Biochemist: The target is an AsnC/Lrp transcription regulator ligand-binding domain protein from Coxiellaceae: MAWHAFIAIKCNGKLNENHWEQVKQWAEVDKVWSSMGDWDFWMEANDNIKNTSDLEKLVFKLRKEPWVQSTTTYWWKEV

The starting nanobody, numbered sequentially, is: DVQLVESGGGLVQPGGSLRLSCAASESISSSELMAWYRQGPGEQRELVAVIAYDGNAGYADSVKGRFTISRDNAKNMVYLLMSNLRPEDTAVYYCNRVRRGPWGQGTQVTVSS

Predicted starting complex, target first:
């Protein structure tokens, strides 16, 4: 059973193509999603995220990016 | 088991609107995302919109700005408001928790000029 995770991202300033193109290149990322409202985009983690520790490392990596203002993580284990 | 029933599909002209409904048999865990998927003729099922319990939503690029996902947690309902519909939106639409089976029968949306 795999873990599944989405991370919603709010950028400092306006979202641009360089931010989500950068994230798309990451080994942990499957897809990037557009958002409407308070968040700028979402990323969908792939099966390289196997446990909560892997997810925490991905969130930490993301939050180190200077263009990231905040993140919220939605995750669960498939039953 | 949570059972999910889709409704609200139909035949519309290009540029038209439809509102799909998804009724869940019981409350969905607040940690899980709800979603609308679609499957066009000869295509794989694709995830087009997701919504968290708190109302935060994400969309595939193909539907951004035209579709709005929403939910009513008190009624165990999820909705998809589709506007400015195009022929390529023709598909069977399914509601589910993200990456969960089994699938319901879905609701057919046909956009035809």
């Amino acid at each position: 059973m795999a873990w599944h995770a989405f991370i919603a991202i709010k950028c400092n300033g306006k979202l641009n193509e360089n931010h989500w193109e950068q994230v798309k290149q990451w080994a942990e990322v499957d897809k990037v999603w557009s958002s409407m409202g308070d968040w700028d985009f979402w990323m969908e983690a792939n099966d390289n995220i196997k446990n909560t520790s892997d997810l925490e490392k991905l969130v930490f990596k993301l939050r180190k990016e200077p263009w990231v203002q905040s993140t919220t993580t939605y995750w669960w284990k498939e039953v | 088991d949570v059972q999910l029933v889709e409704s609200g599909g139909g035949l519309v002209q290009p540029g038209g609107s439809l509102r799909l409904s998804c009724a869940a048999s019981e409350s969905i865990s607040s940690s899980e995302l709800m979603a609308w998927y679609r499957q066009g003729p000869g295509e794989q099922r694709e995830l087009v919109a997701v919504i968290a319990y708190d109302g935060n939503a994400g969309y595939a690029d193909s539907v951004k700005g035209r579709f709005t996902i929403s939910r009513d947690n008190a009624k165990n309902m999820v909705y998809l408001l589709m506007s400015n519909l195009r022929p390529e939106d023709t598909a069977v639409y399914y509601c589910n928790r993200v990456r969960r089976g089994p699938w319901g029968q879905g609701t057919q949306v046909t956009v035809s000029s």

Structural biologist: Every structure and outcome here is computed, with nothing measured in a lab.

Biochemist: How would G58→L + R100→E change the interaction?

Structural biologist: It is predicted to weaken it. G58 in CDR2 grazes target W33, S34 and W42, while R100 in CDR3 brushes target V79. The variant has no reliable placement, and either substitution could be responsible.

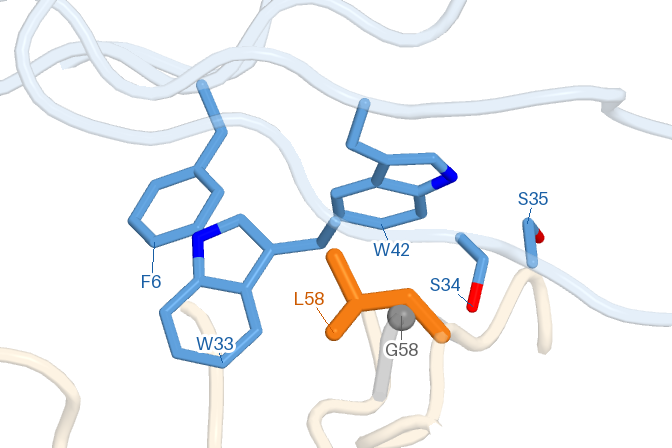
G58→L near target W33, S34 and W42, with old side chains gray, new ones orange and target residues blue. These views use one predicted model apiece and draw its polar contacts as dashes; the text goes by what most predictions agree on, which may be fewer bonds.

Biochemist: Is G58→L alone better, worse or a tie?

Structural biologist: Worse, by prediction, again with uncertain placement. Glycine has no side chain, so leucine probably crowds the target strand carrying W33 and S34.

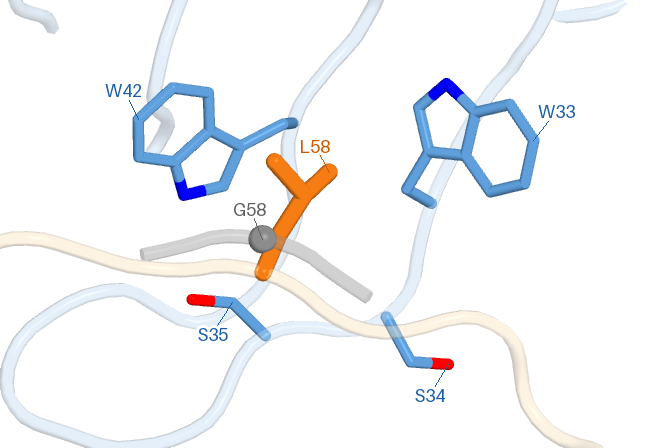
G58→L beside target W33, S34, S35 and W42.

Biochemist: What's R99→K likely to do to binding?

Structural biologist: Likely nothing. This CDR3 residue keeps its packing against target H4 and trades a hydrogen bond there for a salt bridge to target E44, apparently an even exchange. The starting sequence remains the working design.

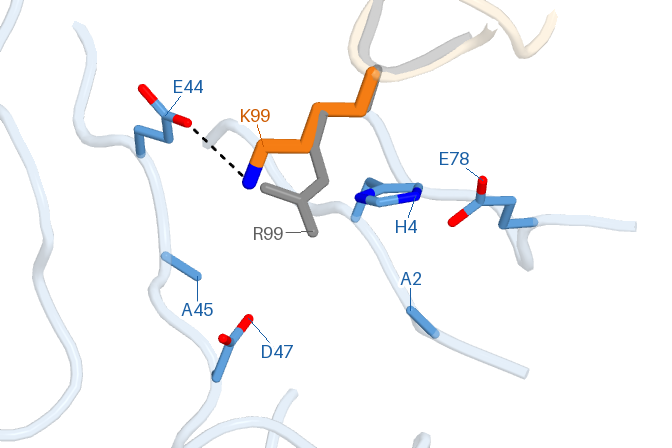
R99→K near target H4 and E44.

Biochemist: Where does A57→D + G58→D + R100→A stand against the working design?

Structural biologist: Behind it, as modelled, with no dependable binding arrangement. A57's backbone ordinarily hydrogen-bonds to target S35. Burying two carboxylates there could be costly, though no substitution is isolated.

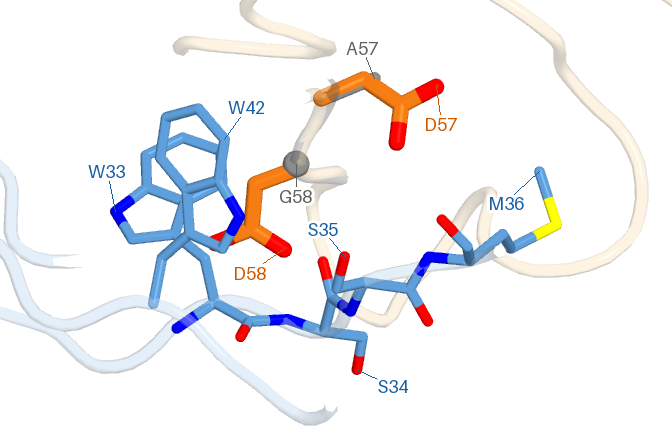
A57→D and G58→D, overlaid on the earlier pose, near target S35 and W42.

Biochemist: How would N56→F + G58→I + R100→W affect the interaction?

Structural biologist: It is expected to weaken it. N56 in CDR2 lies against target W39 and W42 and hydrogen-bonds to target Y74, a bond phenylalanine's ring cannot make. Isoleucine may also crowd position 58, but the uncertain model cannot apportion blame.

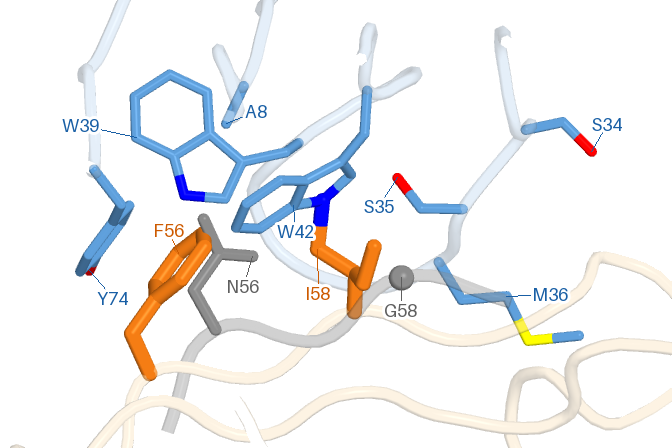
N56→F and G58→I near target W39, W42 and Y74.

Biochemist: How would you tag A52→E + Y59→I + R99→K?

Structural biologist: Better in the prediction, so it becomes the working design. In CDR2, A52 merely rests against target Y74, whereas glutamate hydrogen-bonds to target W39 and Y74 and lies against W42 and Y74. I59 keeps tyrosine's backbone pairing with target S34 and contact with M36, adding another bond to S34. K99 moves from target H4 to W76. The whole binder shifts, and its D54 loses a bond to target Y74, so the credit belongs to the combination.

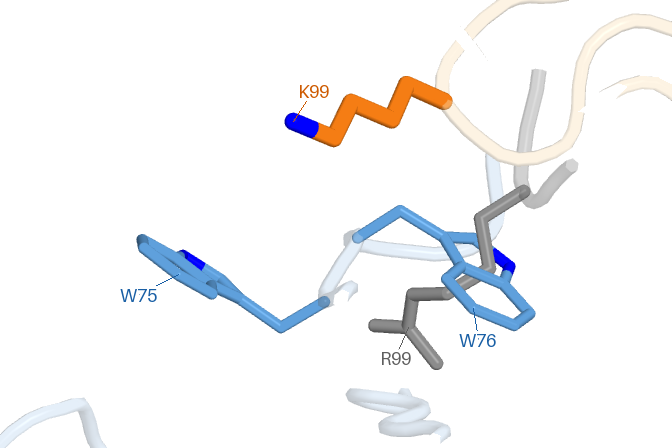
R99→K near target W75 and W76, with the old binder overlaid on the new pose.

Biochemist: What's E52→A + I59→Y + V98→L likely to do?

Structural biologist: Likely diminish binding greatly, leaving no trustworthy arrangement. Alanine cannot make E52's hydrogen bonds. Leucine may also disturb CDR3, where V98 rests on target W76 and bonds to it through the backbone.

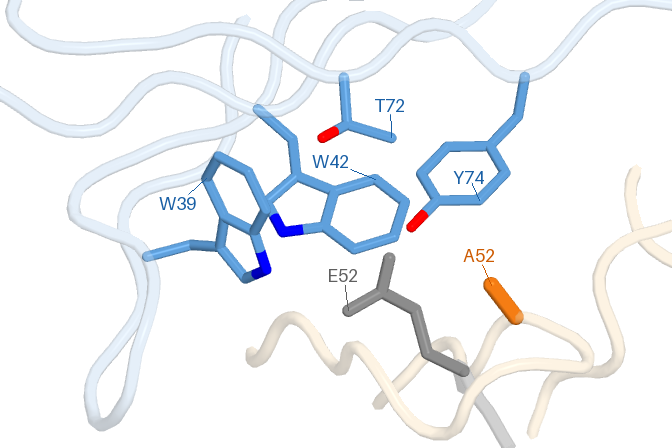
E52→A near target W39, W42 and Y74.

Biochemist: Where does S31→F + L33→V + V98→F stand?

Structural biologist: Far behind, by prediction. In CDR1, S31 skims target Y74, and L33 sits against W42 and Y74. Valine may fall short of those rings, or either phenylalanine may fit badly; the placement is too uncertain to tell.

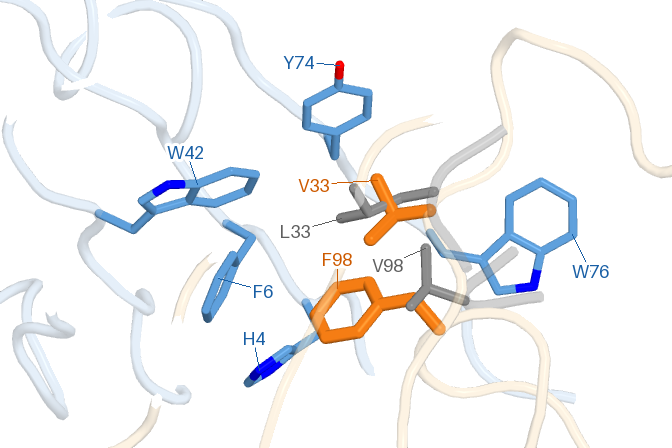
L33→V and V98→F near target F6, W42, Y74 and W76.

Biochemist: How would A57→G + V98→W change the interaction?

Structural biologist: It is predicted to strengthen it, and both substitutions carry forward. G57 keeps alanine's backbone bonds to target S35, M36 and W42. Where valine contacts only target W76, tryptophan spreads across H4, A5, F6, Y74 and W75. A broad ring covering this aromatic surface plausibly explains the gain, though glycine may contribute.

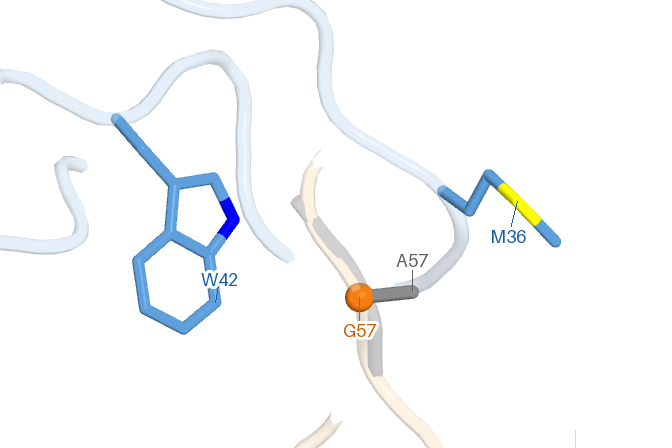
A57→G near target M36 and W42.

Biochemist: Better, worse or a tie for E52→W + R100→W?

Structural biologist: Much worse, as computed, with no convincing placement. Tryptophan at 52 cannot accept glutamate's hydrogen bonds and may be too bulky between the target's rings. R100, now against target W76, changes too, so the cause is unresolved.

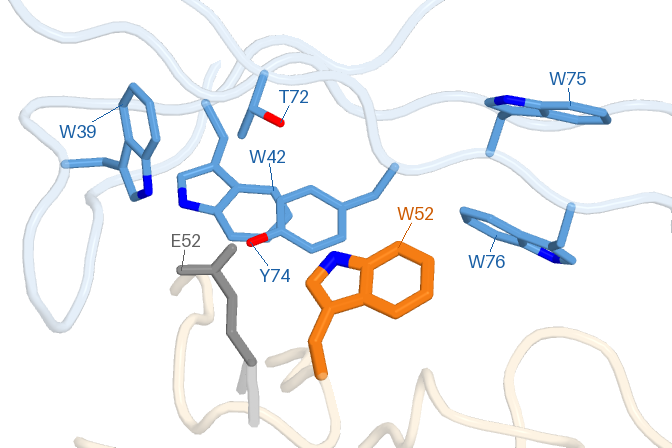
E52→W near target W39, W42 and Y74.

Biochemist: What should S31→Q + K99→D do to binding?

Structural biologist: Likely diminish it sharply. Q31, like serine, only brushes target Y74. D99 keeps lysine's contact with target W76 but loses H4. That small change hardly explains the drop; reversing the charge on an acidic target may matter.

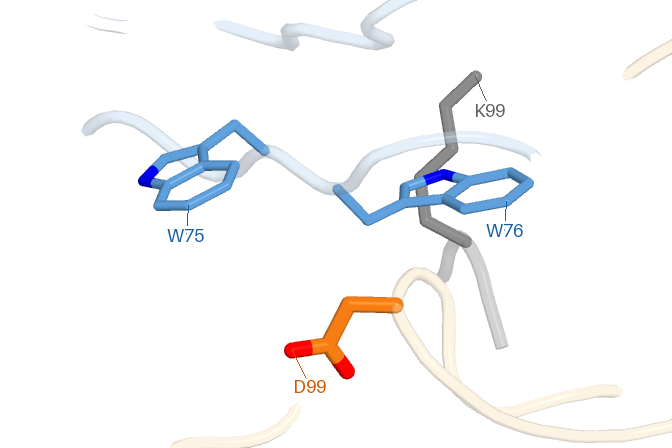
K99→D near target W75 and W76, with the old binder overlaid on the new pose.

Biochemist: And where does E52→D + I59→L stand?

Structural biologist: Behind the working design in the prediction. L59 preserves isoleucine's contacts with target S34 and M36. D52 still bonds to target Y74 but loses W39 and W42, suggesting that glutamate's extra carbon supplies useful reach.

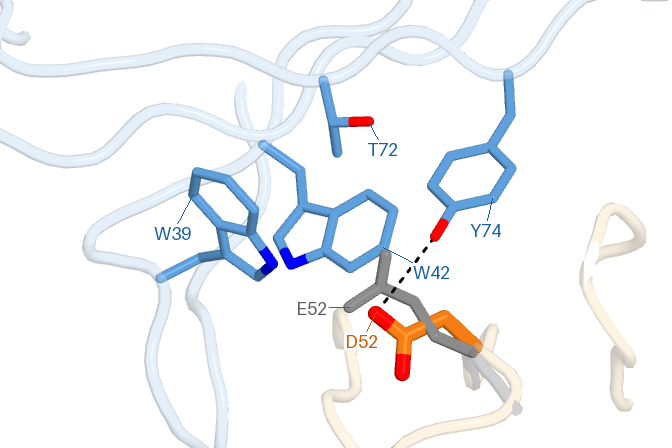
E52→D near target W39, W42 and Y74.

Biochemist: What would G58→Y + W98→Y do to the interaction?

Structural biologist: Weaken it severely, the prediction says, and no reliable complex emerges. Tyrosine probably crowds position 58, and at 98 it offers less ring surface to the patch around target F6. Their effects cannot be separated.

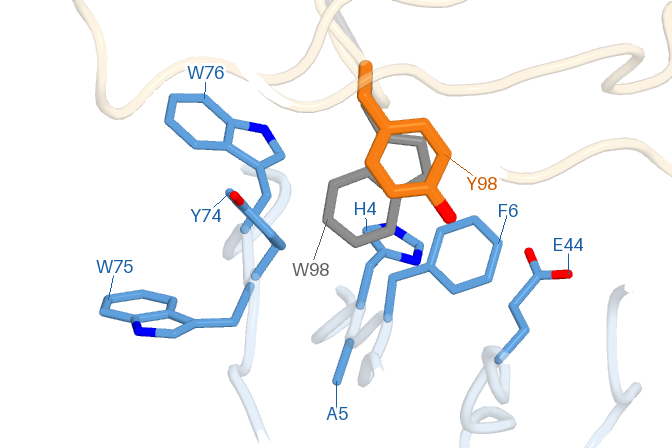
W98→Y, overlaid on the earlier pose, near target H4, F6, Y74 and W75.

Biochemist: How do you tag G57→A + G58→Y?

Structural biologist: Far worse, as modelled, again without a credible placement. Alanine at 57 makes the same backbone bonds in an earlier working design, so suspicion falls on tyrosine wedged against target W33 and W42.

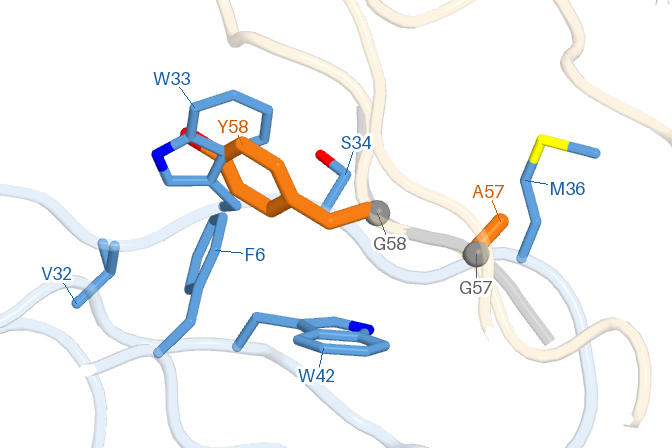
G57→A and G58→Y, overlaid on the earlier pose, near target W33, M36 and W42.

Biochemist: What's R100→G likely to do?

Structural biologist: Likely enhance binding, making this the working design. Arginine leans on target W76, while glycine makes no lasting contact. The binder's W98 now reaches W76, although K99 loses target H4. Removing the side chain may let CDR3 settle around its tryptophan.

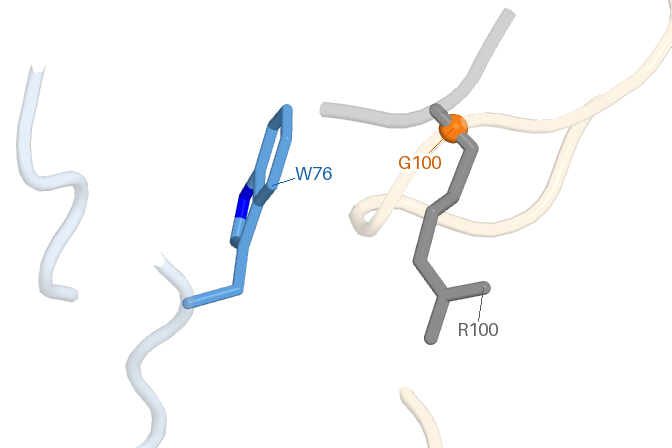
R100→G near target W76.

Biochemist: Where does G58→A stand?

Structural biologist: Level by prediction, so glycine stays. Alanine turns glancing contacts with target W33 and W42 into packing, while the binder's V50 loses its contact with W42. There seems to be room for a methyl group, without net benefit.

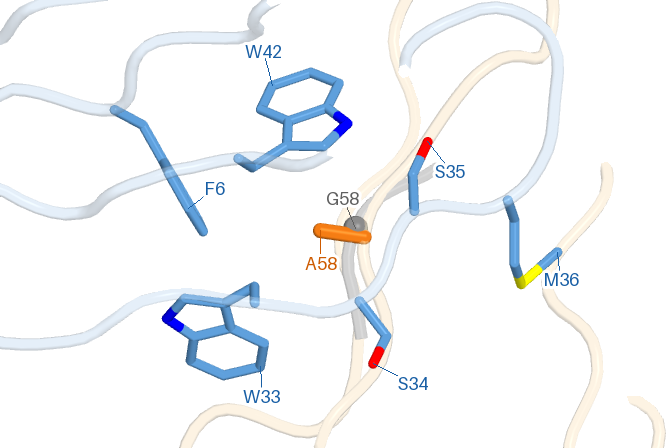
G58→A near target W33, S34 and W42.

Biochemist: Which design is best overall?

Structural biologist: The one carrying A52→E + A57→G + Y59→I + V98→W + R99→K + R100→G, with a confidently modelled interface and predicted binding far better than the start: DVQLVESGGGLVQPGGSLRLSCAASESISSSELMAWYRQGPGEQRELVAVIEYDGNGGIADSVKGRFTISRDNAKNMVYLLMSNLRPEDTAVYYCNRWKGGPWGQGTQVTVSS

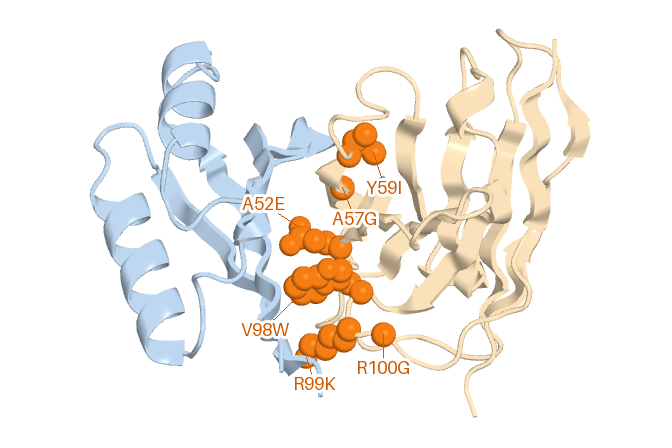
The final complex, target pale blue and binder pale orange, with side chains that differ from the start as orange spheres.

Biochemist: What does this target want from a binder?

Structural biologist: The predictions favor CDR2 running along target S34 to M36, held by backbone bonds from binder positions 57 and 59, with glycine and isoleucine there in the best design. Between them, position 58 should be glycine or alanine; every design with anything larger fares worse. At 52 they favor glutamate, long enough to bond with both target W39 and Y74.

In CDR3 they favor tryptophan at 98, covering target H4 to F6 and Y74 to W76, followed by a positive residue and glycine. The binder's L33, L47 and V50 add hydrophobic contact with the target's rings. Avoid bulk at 58 and, less certainly because those substitutions come in combinations, a shorter or bulkier residue at 52, a smaller one at 98 or a negative charge at 99.